User: My target is a PilZ domain-containing protein. Where does this minibinder sit on it?

Target: MVDQDRRGHGRTAMSAQVKVSHEVFGEFLFSTRDISDGGIFIVVEGESFDPAIGDTVEVQVQGLPVPAPVLEMQVVRKSNDGFGLQFADQ

Starting binder: RPLRLRRRRRITVAEAEEYFEEYMRRRALGEATEEDKVEIAEMLVEALEQAGREDKKMILKFLMVLAALQ

A model of the two together, with the target as the first chain:
Amino acid sequence: MVDQDRRGHGRTAMSAQVKVSHEVFGEFLFSTRDISDGGIFIVVEGESFDPAIGDTVEVQVQGLPVPAPVLEMQVVRKSNDGFGLQFADQ
Amino acid sequence: RPLRLRRRRRITVAEAEEYFEEYMRRRALGEATEEDKVEIAEMLVEALEQAGREDKKMILKFLMVLAALQ
Repeated sequence: MVDQDRRGHGRTAMSAQVKVSHEVFGEFLFSTRDISDGGIFIVVEGESFDPAIGDTVEVQVQGLPVPAPVLEMQVVRKSNDGFGLQFADQ
Repeated sequence: RPLRLRRRRRITVAEAEEYFEEYMRRRALGEATEEDKVEIAEMLVEALEQAGREDKKMILKFLMVLAALQ
């Protein structure tokens, strides 16, 4: 019981959740993984969410004490376990 | 820290980063309040909306760290 509340002691589950909206597939809640290239990686398991490279999605960070803005991002990478997203070029 | 008329002036990315690091330090010492968390979240959201692409990446990372905290 107490162990599920202890994070950051040798193991971390400090990934945030994001709401991701795609025009075709709809809305999903995914966990994120830290990525070093300045974008985010969403972990997708067992969902019918299969966007193409270049697709635009709307992303909103969940779990903040204030409403986060809805961000426009693009799919830039597909992997077996998820997708990499980056802010669209401006 | 009191807010000017409930709204801060436009926060720079550098200020947002500084406030975030201070919040994390205070949290590590057990000194951060829920009000502190609301304030830093508001600052990061405002900075994210105002930032250029490179700064947006950094601020988004800070927001995700903040969101992952209990």

Reply: Its third and fourth helices cover a largely hydrophobic site, including the target's strand residues Met14, Ile35, Val61, Leu71 and Phe87 and its loop from Gln62 to Pro69. All structures and binding effects here are computed, and only experiments could confirm them. Substituted residues are always the binder's, and the partners they touch are the target's.

User: What do Lys57 to Gly and Lys61 to Leu do?

Reply: In the fourth helix, Lys57 rests against Gly38, while Lys61 has no steady partner. This candidate is predicted to improve binding and becomes the template for further substitutions. Gly57 only grazes the target, and Leu61 meets Thr12, Met14 and Ile35. Less crowding or better hydrophobic coverage could be responsible.

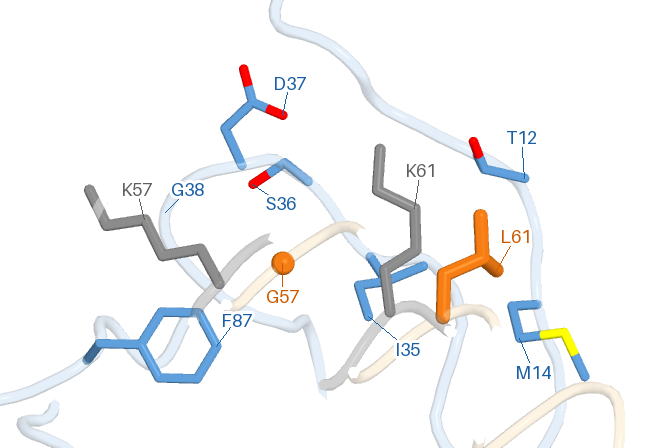
Lys57 to Gly and Lys61 to Leu near Met14, Ile35 and Gly38, with old side chains gray, new ones orange and target residues blue. Only one of the repeated predictions is pictured each time, with dashes for its possible hydrogen bonds; only those that persist from model to model count as bonds in the text.

User: And Glu49 to Phe, Leu61 to Phe and Val65 to Leu?

Reply: Glu49 touches Pro69, Leu61 its new patch, and Val65 Met14. Predicted binding is greatly impaired. Positions 49 and 65 keep their partners, but Phe61 retains only Ile35, so its ring may fit poorly.

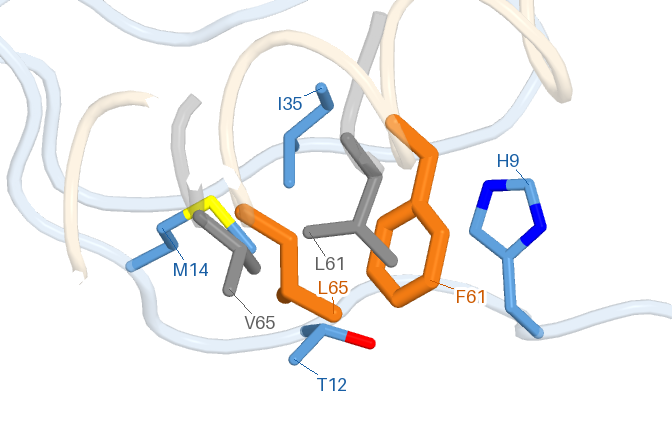
Leu61 to Phe and Val65 to Leu near target Thr12, Met14 and Ile35.

User: Ala41 to Gly with Leu66 to Phe?

Reply: Ala41 and Leu66 meet the loop at Pro65 and Leu64, respectively. The pair is predicted to impair binding severely. Phe66 adds Pro65, but binder positions 37, 38 and 41 lose it. Glycine may loosen the third helix, or the ring may displace it.

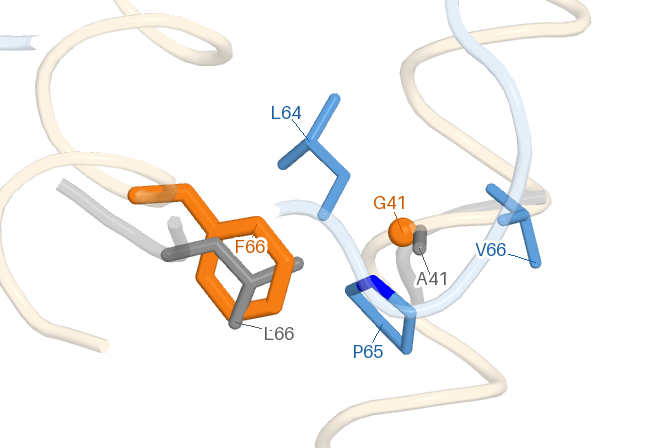
Ala41 to Gly and Leu66 to Phe near target Leu64, Pro65 and Val66.

User: Val38 to Met with Met64 to Leu?

Reply: Val38 touches Pro65, while Met64 nestles among Met14, Ala16, Thr32, Ile35 and Val61. Modelled binding is impaired. Met38 keeps Pro65, and the leucine meets Ala16, Ile40 and Val61, perhaps following the surface less well than flexible methionine.

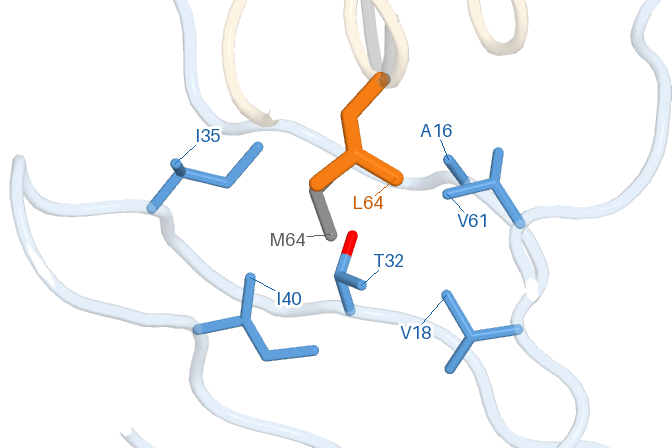
Met64 to Leu near target Ala16, Ile40 and Val61, with the old binder overlaid on the new pose.

User: What about Ala41 to Val and Lys56 to Leu?

Reply: Ala41 lies against Pro65, and Lys56 against Phe87. These are expected to impair binding. Leu56 keeps Phe87, but Val41 moves to Leu64 and Val66, suggesting that its bulk disturbs the fit against the loop.

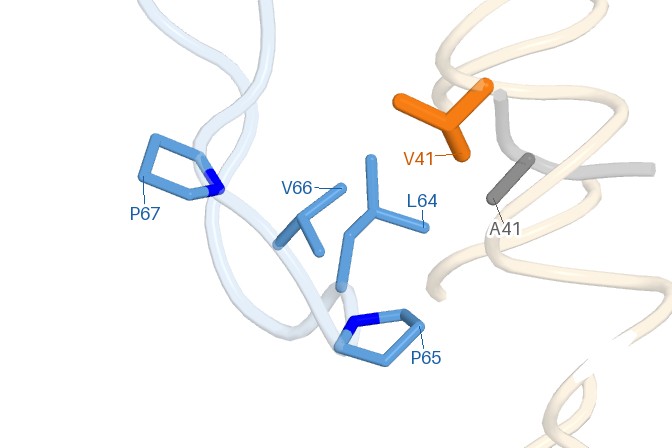
Ala41 to Val near target Leu64, Pro65 and Val66.

User: Val38 to Tyr, Arg53 to Asn and Ala68 to Asp?

Reply: Val38 contacts Pro65, Arg53 skims the Asp89 region, and Ala68 grazes Met14 and Ser15. Predicted binding is about unchanged, so the template stays. Tyr38 reaches Val66 and the other two remain peripheral, which may explain the tolerance.

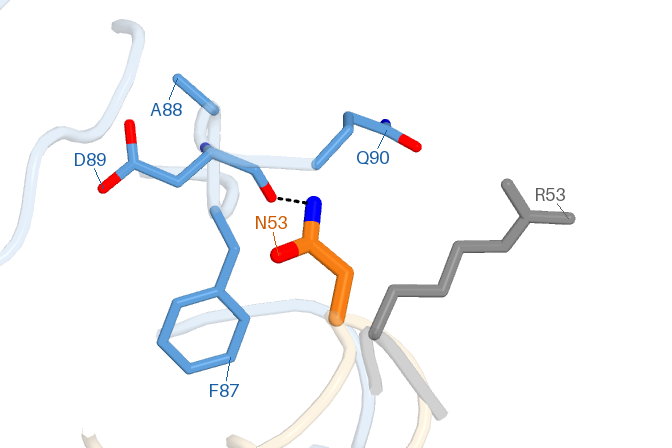
Arg53 to Asn near target Phe87, Ala88 and Asp89.

User: Pro2 to Arg with Val65 to Ile?

Reply: Pro2, in a loop, has no stable partner, and Val65 touches Met14. Computed binding hardly moves. Arg2 also stays free and Ile65 brushes Met14, consistent with a conservative swap.

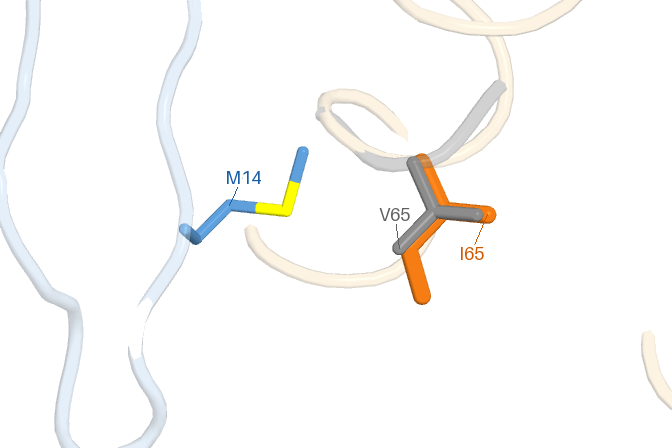
Val65 to Ile near target Met14.

User: Glu42 to Tyr, Leu63 to Phe and Ala67 to Thr?

Reply: All face the loop: Glu42 at Val66, Leu63 at Leu64, and Ala67 at Gly63 and Leu64. This candidate is predicted to impair binding sharply. Tyr42 keeps Val66, Phe63 adds Pro69, and Thr67 loses Gly63. Together, the larger side chains may crowd the loop.

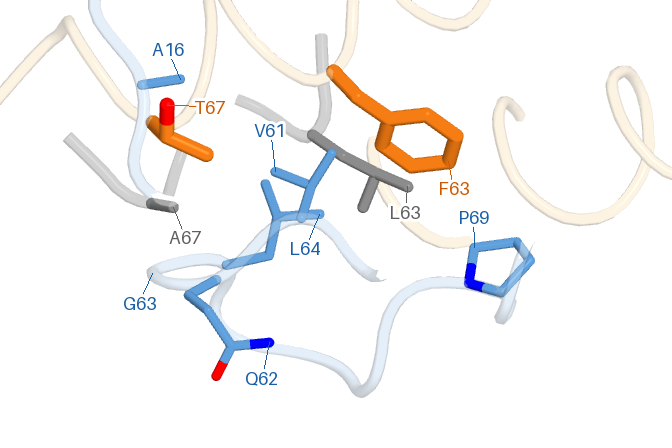
Ala67 to Thr and Leu63 to Phe near target Gly63, Leu64 and Pro69.

User: Glu42 to Met with Val45 to Trp?

Reply: These third-helix residues touch Val66 and Pro69, respectively. Modelled binding is much impaired. Both contacts persist, but Ala41 loses Pro65 and Glu49 loses Pro69, as though tryptophan props the helix away.

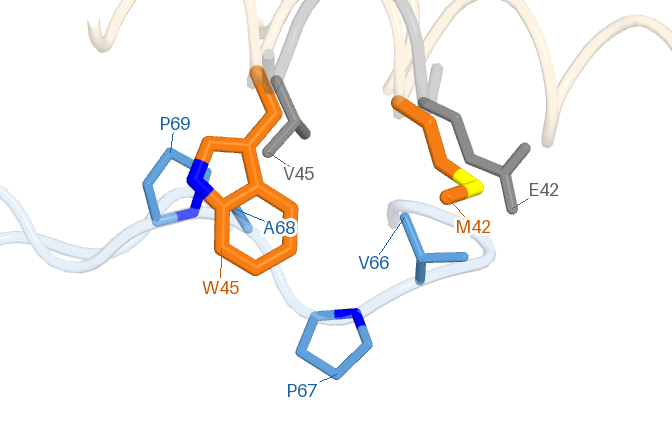
Val45 to Trp and Glu42 to Met near target Val66 and Pro69.

User: And Val45 to Trp with Val38 to Met?

Reply: Val45 rests on Pro69, and Val38 on Pro65. Again, predicted binding is heavily impaired. No reliable pose emerges, so contacts cannot explain it, though the shared tryptophan is a suspect.

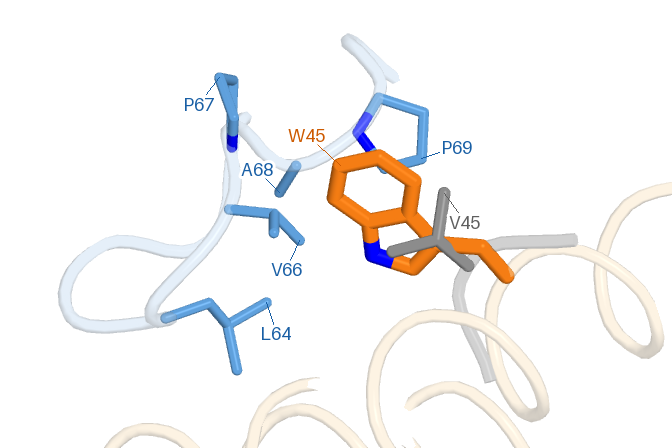
Val45 to Trp with target Leu64, Val66 and Pro69.

User: Gly57 to Asp, Leu60 to Val and Met64 to Trp?

Reply: Gly57 skims Asp37, Leu60 touches Ile35, Leu71 and Phe87, and Met64 covers the patch around Ala16. The combination is expected to impair binding. The pose shifts: Asp57 meets Phe87, Val60 loses Ile35, and Trp64 reaches Leu71, Met73 and Phe87. The third helix loses contacts with Pro69 and Leu71, possibly outweighing those gains.

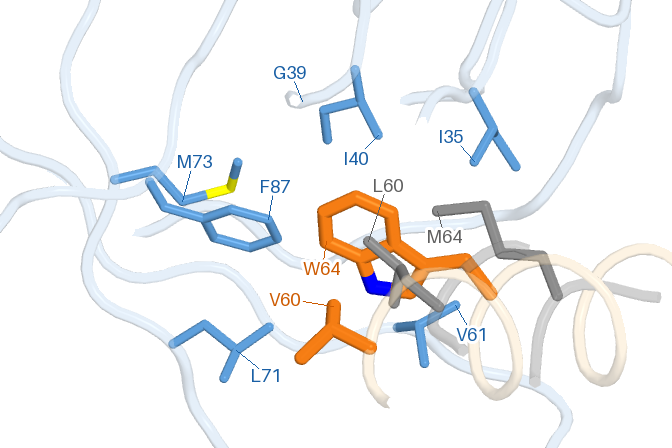
Met64 to Trp and Leu60 to Val near target Ile35, Leu71 and Phe87.

User: Leu48 to Phe, Glu49 to Asp and Ala67 to Leu?

Reply: Leu48 touches Pro69 and Leu71, Glu49 touches Pro69, and Ala67 sits against Gly63 and Leu64. Computed binding is strongly impaired. Phe48 keeps its partners, but the shorter Asp49 disengages. Leu67 adds Val61 while neighbouring Leu66 loses Leu64, hinting at limited room.

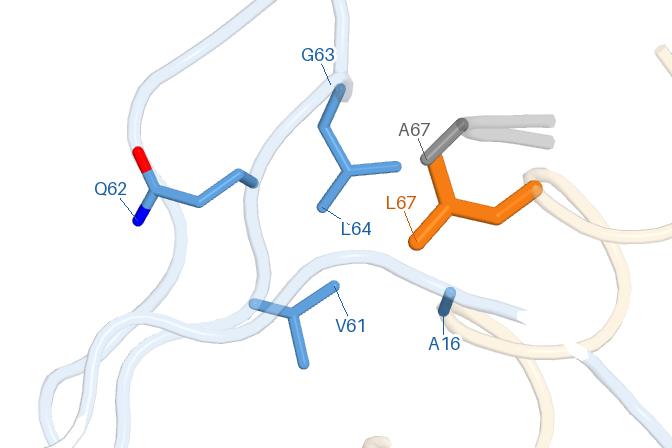
Ala67 to Leu near target Val61, Gly63 and Leu64.

User: Glu49 to Phe, Gly57 to Leu and Leu66 to Gly?

Reply: Glu49 meets Pro69, Gly57 grazes Asp37, and Leu66 meets Leu64. These are predicted to impair binding greatly. The binder shifts, leaving Phe49 and Leu57 without steady partners and Gly66 just brushing Leu64. Bulk at 57 and lost packing at 66 may both contribute.

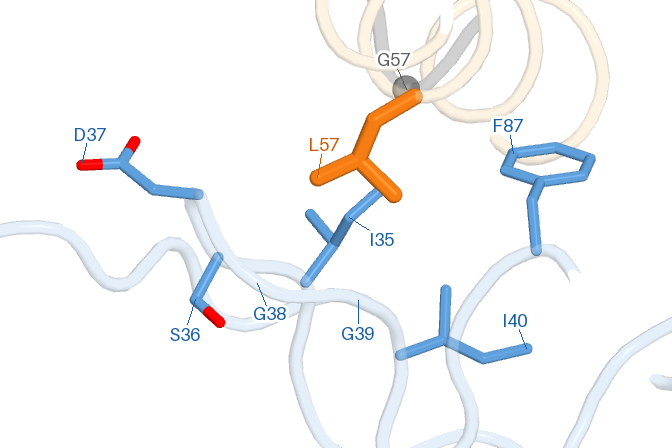
Gly57 to Leu near target Asp37, Gly38 and Phe87.

User: Val38 to Ala with Gly57 to Gln?

Reply: Val38 contacts Pro65, and Gly57 lightly touches Asp37 and Phe87. Expected binding is severely impaired. Ala38 keeps Pro65, and Gln57 presses against Asp37, Gly38 and Phe87. Contacts with Pro69 and Met14 are lost elsewhere, so glutamine may act as a wedge.

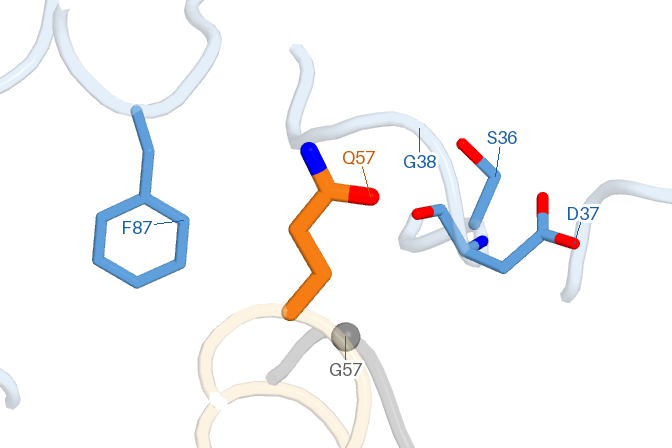
Gly57 to Gln near target Asp37, Gly38 and Phe87.

User: Leu61 to Lys with Val65 to Ile?

Reply: Leu61 covers Thr12, Met14 and Ile35, and Val65 also touches Met14. The pair is predicted to impair binding. Ile65 keeps Met14, but Lys61 retains only Ile35. Since Ile65 is tolerated in an earlier candidate, a charge on this hydrophobic patch is the likelier cause.

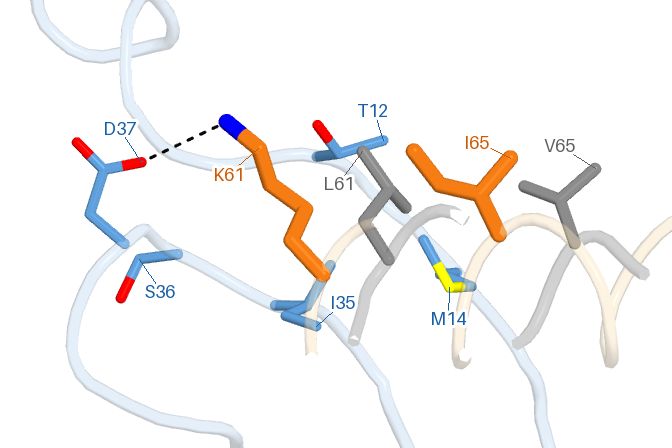
Leu61 to Lys and Val65 to Ile near target Thr12, Met14 and Ile35.

User: Glu22 to Gln with Val65 to Ile?

Reply: Glu22, in the second helix, has no steady contact, while Val65 meets Met14. Modelled binding stays level. Gln22 remains free and Ile65 keeps Met14, apparently preserving the interface.

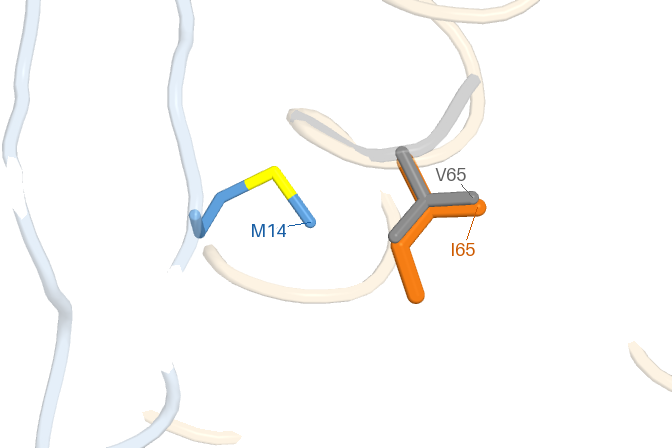
Val65 to Ile beside target Met14.

User: Leu61 to Pro with Met64 to Ile?

Reply: Both existing residues touch Met14 and Ile35, among others. Little change in binding is predicted, and the template stays. Pro61 disengages and Ile64 keeps only Val61, while Leu60 gains Ile40 and Arg53 gains Asp89. The contacts do not explain this tolerance, especially as proline usually disrupts helices.

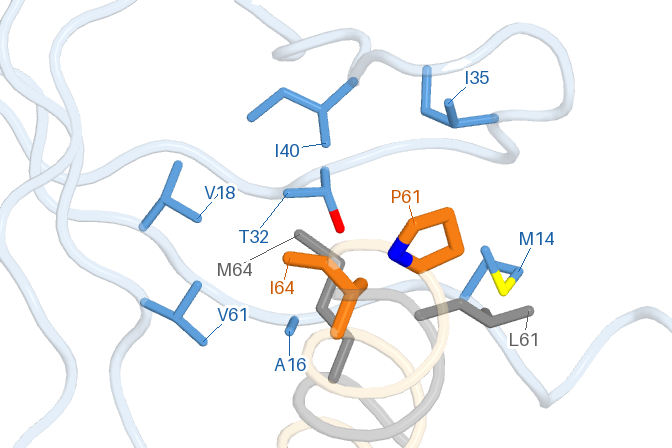
Met64 to Ile and Leu61 to Pro near target Met14, Ile35 and Val61.

User: Glu49 to Leu, Gly57 to Arg and Leu63 to Phe?

Reply: Glu49 touches Pro69, Gly57 skims Asp37, and Leu63 meets Leu64. Computed binding is greatly impaired. Arg57 hydrogen-bonds to the Asp37 backbone and Phe63 adds Pro69, but Leu49 disengages. Fourth-helix contacts with Met14, Val61 and Gly63 are lost, again suggesting crowding.

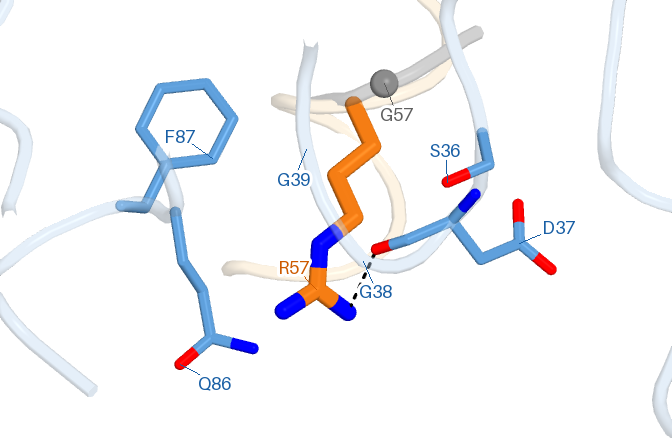
Gly57 to Arg near target Asp37, Gly38 and Phe87.

User: Val45 to Ser, Lys56 to Met and Ala68 to Asn?

Reply: Val45 touches Pro69, Lys56 touches Phe87, and Ala68 grazes Met14 and Ser15. This candidate is predicted to improve binding and becomes the template. Ser45 and Met56 keep those partners, while Asn68 and Arg53 gain hydrogen bonds to the backbones of Ser15 and Phe87, respectively. These bonds and an uncharged neighbour for Phe87 may help, but no substitution can be credited alone.

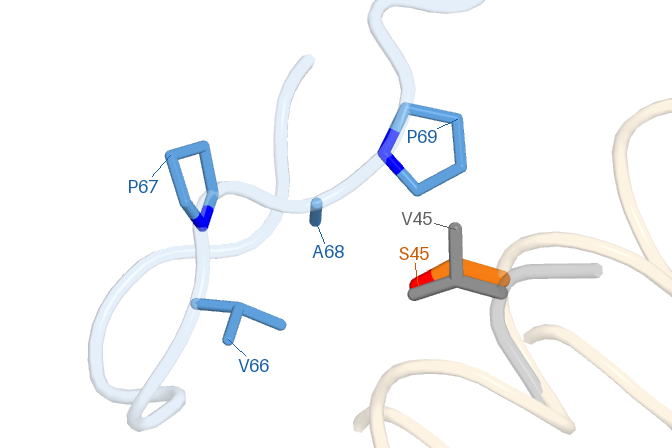
Val45 to Ser near target Val66 and Pro69.

User: Which design is best overall?

Reply: That one, which carries Gly57 and Leu61 forward alongside Ser45, Met56 and Asn68. It is predicted to improve binding greatly over the start, with a confidently modelled interface.

Final binder: RPLRLRRRRRITVAEAEEYFEEYMRRRALGEATEEDKVEIAEMLSEALEQAGREDMGMILLFLMVLANLQ

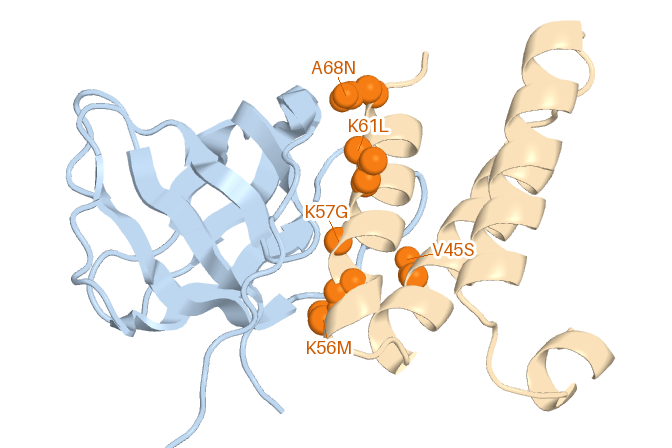
The final complex, with the target pale blue, the binder pale orange and side chains differing from the start as orange spheres.

User: What does this target want from a binder?

Reply: The predictions favor a hydrophobic fourth helix, with Met56, Leu60, Leu61 and Met64 over the target's strands, and Leu63, Leu66 and Ala67 against its Leu64. The third helix follows the target's loop from Pro65 to Pro69, with small side chains at binder positions 41 and 45. Glycine is favored at 57, and polar Arg53 and Asn68 bond to the target's backbone at the edges, with Arg53 also forming a salt bridge to Asp89.

The predictions argue against lysine at 61, tryptophan at 45, and added bulk at 41, 57, 63 or 67, although these lessons all come from combined substitutions. A new contact seems worth little if it unseats the neighbouring ones.